Target, a bacterial DUF6036 domain-containing protein: MLDYLAIFKELNRKKIKYVVVGGMAVNFHGVPRATYDIDLLLYLEDKNLDKFLSLVKGWGFKPRVPVDIMDFAHKEKREDWIKHKNMKAFNLVNPDWAIREIDIIIDAPVNYRKAINSAKHIRLYAVDIPTISIADLILMKSQSNRKQDRDDIRHLKKILK

Starting design, a 63-residue minibinder: LFLVITTEKGNTVATPFSLEDKEQFELDFNAQVKALVEEEGYTEEEAKKAVKKRVEEARKFLQ

Co-folded model of the target and the binder:
């Protein structure tokens, strides 16, 4: 069993700037659903990414694409990948853990700075987890045609009332 | 899945929660009750009631 607590504890201890998005954020807003992956909006800045990538590399996470994981921390390389590889997310996988994927979201209508200003702070036991607002989460999911994303939007709109 | 409870103080508390495995369910139930008592000022009775309610809501939702 992957220990979600340990992951978020270490993110916070290292002062890594992140906001939880995706299916886990839907669940944290009170919509019961299965959630396996961790989707993050990180502050896309070289020092912040260096801290995050060093941490997850140490846990055995590797990029799904065949690149050096630490290259994503370098602005020029990161921007080249986004533009020329049409990369929407940087997918990190670890087959040895129950959470087999951590995704850094790149192509989104909100960035870390916008998301953190309206973030809802969820407590996983005593650990504070900044979670994307319902409004911003709906905005992010609105770019998708997937049934799960439409279902998530429907449920999230009910919570806003 | 995470079982999520919004407390009377307005805090939102989440814990990992298995609804299907009987042994893990008991562990998760007790852990969330303990967290509410220790961190949010619930009595044990209040915490159990809150957790039971959310479990019932989650099960109904997932049907």

The site centered on two stretches of the target, N27 to T35 and K120 to A126. In the starting design, the binder's first strand placed F2 and V4 against target F28, while its second strand formed backbone hydrogen bonds with target R123. The binder's first helix met target R123, Y125 and A126, and its second helix lay against the target loop containing P32. All structures and binding effects described here were computed, and none was measured in a laboratory. Each mutation was made on the best design so far and compared with it.

Where F2→V was made, predicted affinity fell sharply. In the first strand, binder F2 had packed against target Y4, M24, N27, F28, T35 and L124, with a backbone hydrogen bond to N27. With valine, the binder could not be placed reliably on the target, probably because so small a side chain left this largely hydrophobic pocket unfilled.

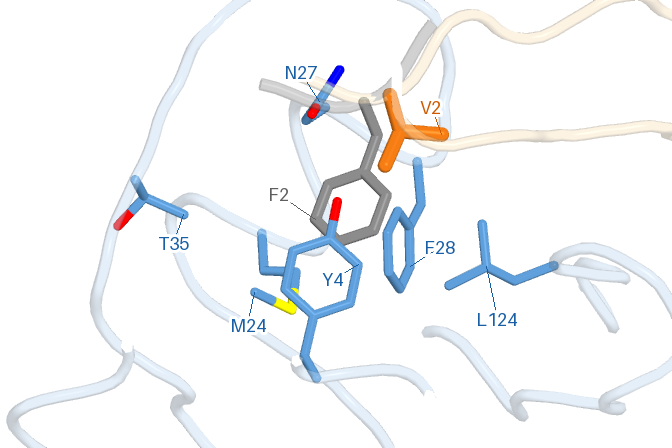
F2→V, with the old side chain in gray, the new one in orange, and target Y4, M24, N27, F28, T35 and L124 in blue. These views use one predicted model apiece and draw its polar contacts as dashes; the text goes by what most predictions agree on, which may be fewer bonds.

The computed result for A14→E pointed to a large loss in affinity. Binder A14, in the second strand, had rested on target F28 while pairing its backbone with that of target R123. No dependable complex emerged with glutamate, suggesting that a longer, charged group could not fit between the paired strands and the aromatic ring.

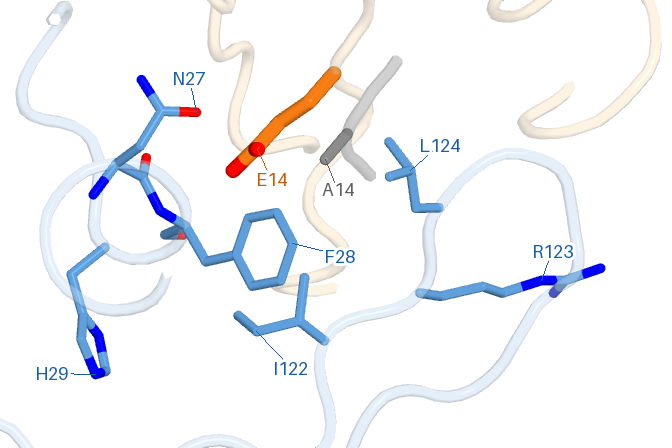
A14→E among target residues including F28, I122, R123 and L124.

L1→M gave a better predicted binder. Leucine at the binder's N-terminus had touched target P32; methionine kept that contact and also reached target R33. Elsewhere, binder P16 gained a contact with the target's own M1. The longer, more flexible side chain may have followed the target loop more closely. This mutation was carried forward.

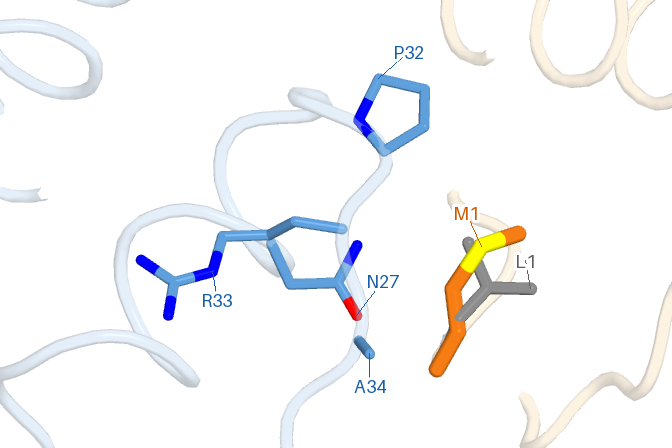
L1→M beside target N27, P32, R33 and A34.

A35→V was examined next and was predicted to enhance binding. Alanine in the first helix had only grazed target Y125, whereas valine packed against it, plausibly because its extra methyl groups reached the ring. Binder A14 also gained a backbone hydrogen bond with Y125, although binder P16 lost its contact with target M1. The design carrying L1→M + A35→V became the best so far.

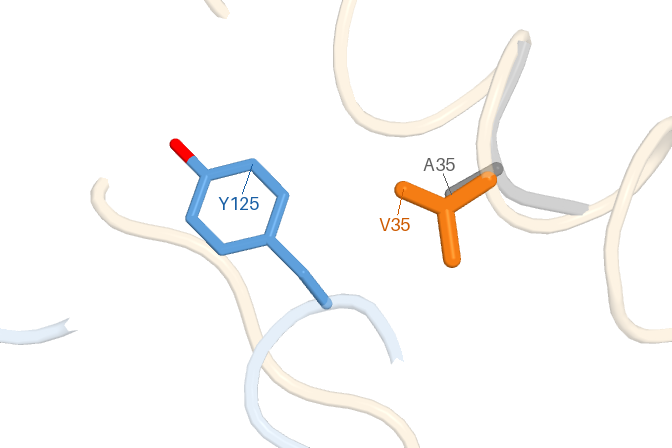
A35→V beside target Y125.

According to the prediction, the R54→D variant bound less well than the best design so far. Binder R54, in the second helix, had hydrogen-bonded to the backbone of target G30 in the starting design but by now made only marginal contact. Aspartate, shorter and opposite in charge, made no consistent contact with the target and was not kept.

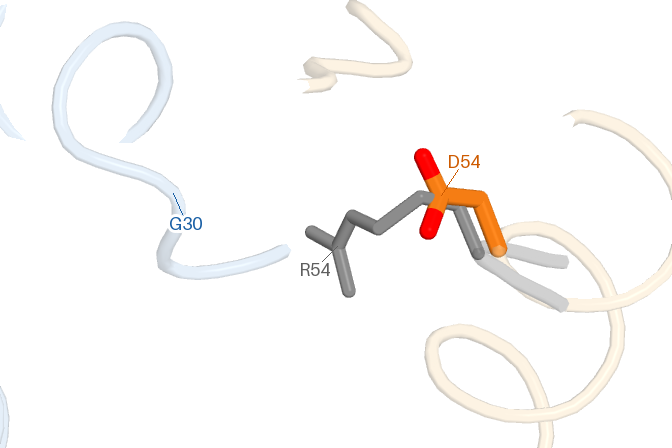
R54→D near target G30.

Where R54→N was made, modelled affinity also dropped. Neutral asparagine gave up the same faint contact with target G30, so a negative charge alone could not account for both results. Arginine's length or positive charge may have mattered, but the contacts offered little explanation.

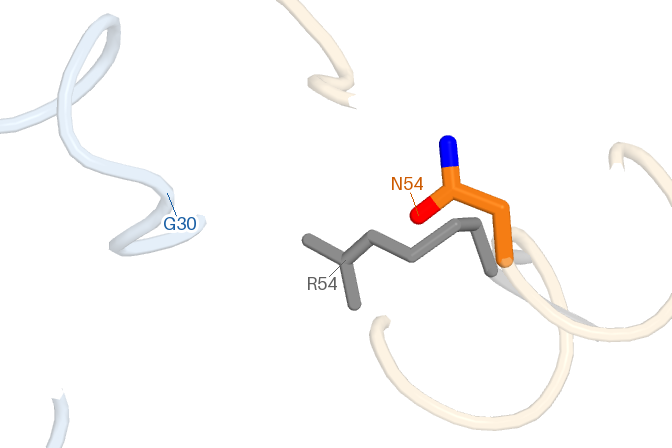
R54→N near target G30.

For P16→T, the expected effect was a large loss in affinity. Proline in the second strand had packed on target Y125, and threonine replaced that packing with backbone and side-chain hydrogen bonds. Binder M1, F2 and E39 also lost their contacts with target P32, T35 and A126, respectively. The new bonds apparently did not compensate for looser packing across the interface.

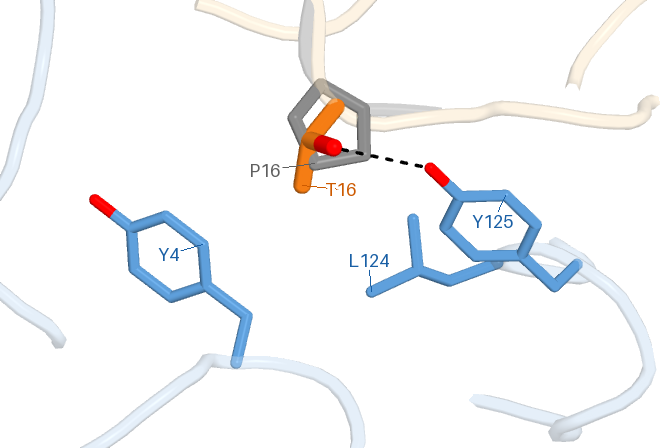
P16→T with target Y4, L124 and Y125.

F2→T produced a far worse binder in the prediction. The extensive packing of binder F2 in the pocket around target M24 and F28 gave way to a complex with no trustworthy arrangement. Polar threonine and nonpolar valine are similar in size, so the loss of the large aromatic ring was the likely common cause.

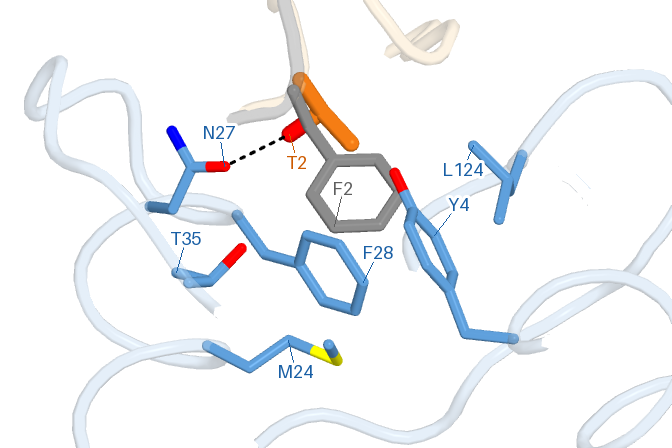
F2→T among target Y4, M24, N27, F28, T35 and L124.

On evaluation, V4→M was predicted to reduce binding greatly. Valine in the first strand had sat against target F28 and G30. Methionine kept both and reached target I122, but binder A14 shifted its packing from target F28 to L124, binder T12 lost its hydrogen bond to target K120, and binder E39 left target A126. The extra length seemed to displace the neighboring strand.

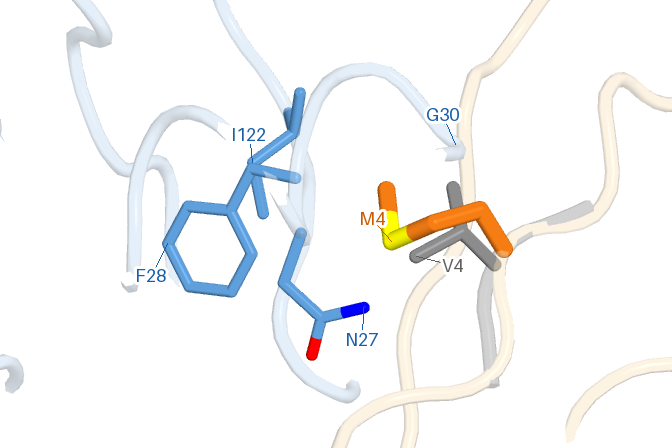
V4→M with target N27, F28, G30 and I122.

According to the prediction, the E39→Q variant bound about as well as the best design so far. Glutamine in the first helix preserved glutamate's packing on target A126 and added a hydrogen bond to target R123. The negative charge therefore appeared dispensable, but the new bond brought no evident net benefit, and E39 was retained.

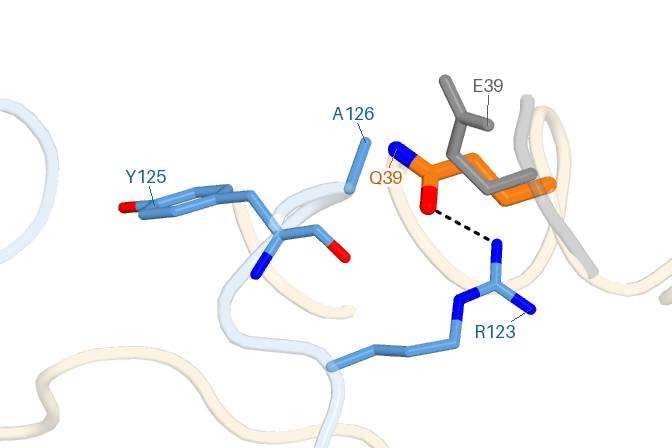
E39→Q with target R123, Y125 and A126.

Where F61→R was made, computed affinity declined steeply. Binder F61, in the second helix, had covered target V31, P32 and H155. Arginine still met P32 and H155 and hydrogen-bonded to the histidine, but it lost V31. Binder F2 and E39 also parted from target T35 and A126, respectively. A flexible, charged side chain was probably a poor substitute for a flat ring on this mostly nonpolar patch.

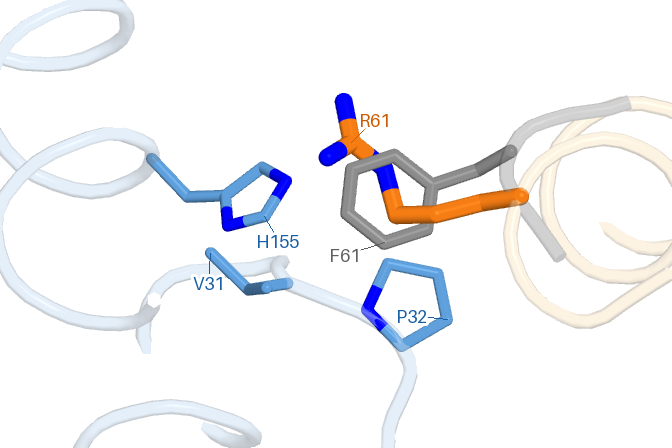
F61→R beside target V31, P32 and H155.

The prediction for V4→D indicated a severe loss in affinity. Valine had packed on target F28 and G30, whereas aspartate left the binder without a well-defined position on the target. Burying a carboxylate against an aromatic ring would strip away its water with little compensation, which may explain the result.

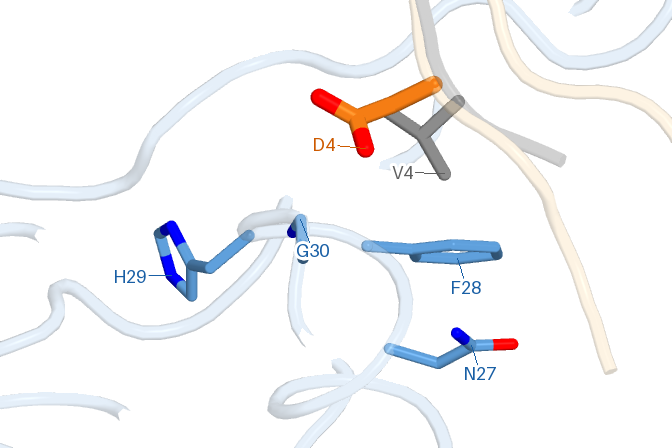
V4→D with target N27, F28, H29 and G30.

N11→I yielded a weaker predicted binder. Asparagine and isoleucine both packed on target R123 from the second strand, and the only contact lost was that of binder F2 with target T35. A polar residue may be better suited beside the arginine, though the local contacts did not explain the decline.

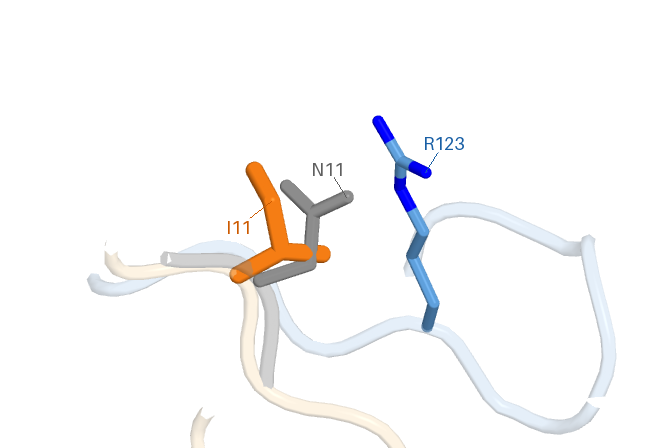
N11→I beside target R123.

When A58→E was assessed, the predicted effect was a large reduction in binding. Alanine in the second helix had lain directly against target P32, and with glutamate no credible bound arrangement was found. The helix probably approached the proline too closely to admit a larger, charged side chain.

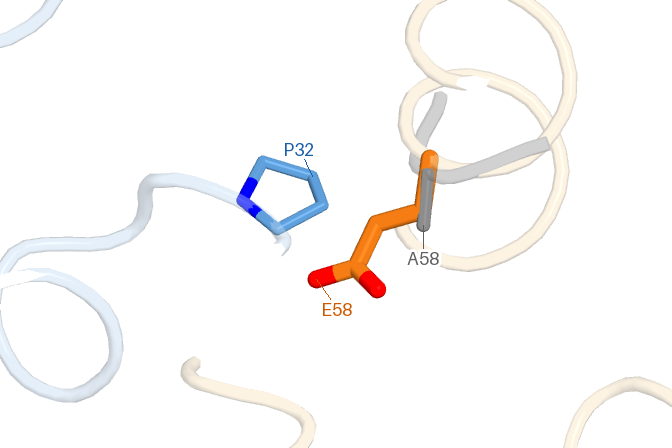
A58→E beside target P32.

As modelled, the F61→Y variant bound more weakly than the best design so far. Tyrosine preserved the ring's contacts with target V31, P32 and H155, while binder E39 lost target A126. The setback was smaller than with arginine, consistent with a patch that suits an aromatic ring but disfavors added polarity.

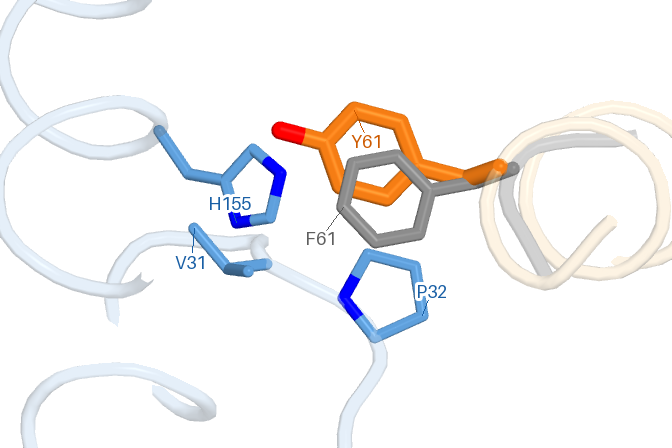
F61→Y beside target V31, P32 and H155.

Where V4→I was made, predicted affinity decreased. Isoleucine retained target F28 and G30 and added N27, but binder F2 lost its contact with target T35. Even one additional carbon may have crowded this position, although the penalty was milder than with methionine or aspartate.

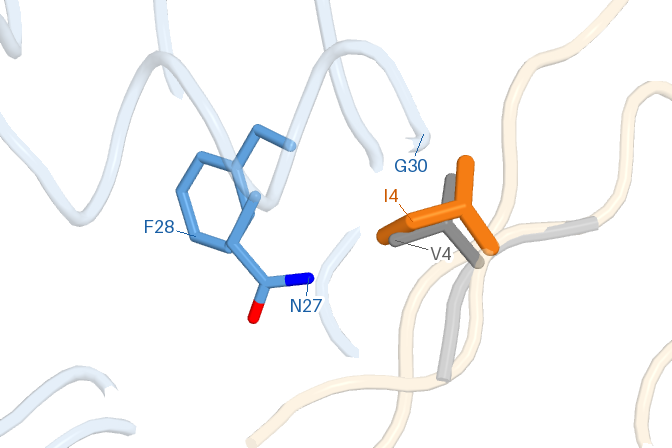
V4→I with target N27, F28 and G30.

The computed reading of V13→M was a large loss in affinity. Valine in the second strand had only brushed target R123 and Y125. Methionine packed on R123, while binder E39 lost target A126. These modest changes did not explain so large an effect; one possibility is that β-branched valine supported the binder's own strand.

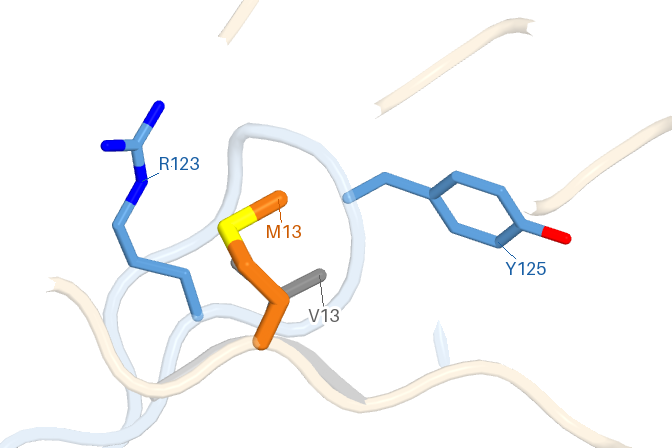
V13→M with target R123 and Y125.

V35→F made for a poorer binder in the prediction. Phenylalanine kept valine's contact with target Y125 and extended to target A126, which binder E39 no longer touched. Together with the earlier gain over alanine, this suggested that a medium-sized side chain reached Y125 without crowding its neighbors.

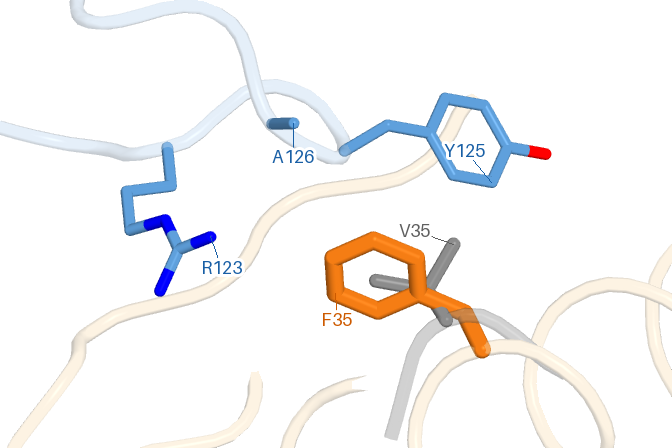
V35→F with target R123, Y125 and A126.

The best design overall carried L1→M + A35→V. It was predicted to bind far better than the starting design, and its interface was modelled with confidence.

Final design: MFLVITTEKGNTVATPFSLEDKEQFELDFNAQVKVLVEEEGYTEEEAKKAVKKRVEEARKFLQ

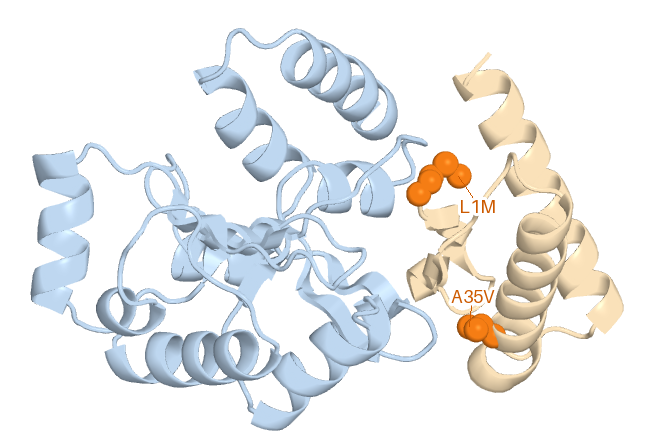
The final complex, with the target in pale blue, the binder in pale orange, and the side chains changed by L1→M + A35→V as orange spheres.

For this target, the predictions favored closely fitted nonpolar side chains around a paired strand. The pocket lined by target Y4, M24, F28 and L124 was best served by the large ring of binder F2, with compact V4 and small A14 also against F28. Binder T12 and A14 supplied backbone pairing along target R123 to Y125, while binder P16 and a medium-sized valine at position 35 packed on Y125. Around target P32, the preferred binder residues were flexible M1, small A58 and aromatic F61. Binder N11, V13 and R54 were also preferred to their replacements, for less clear reasons, whereas position 39 accepted glutamate or glutamine. The salt bridge from binder E40 to target R123 and the packing of binder L62 on target P32 persisted but were not tested.

The predictions argued against shrinking binder F2, placing charge at binder positions 4, 14, 58 or 61, and going beyond the size of valine at positions 4, 13 or 35. They also disfavored trading nonpolar packing for hydrogen bonds at positions 16 and 61, where the new bonds came with lost contacts elsewhere in the interface.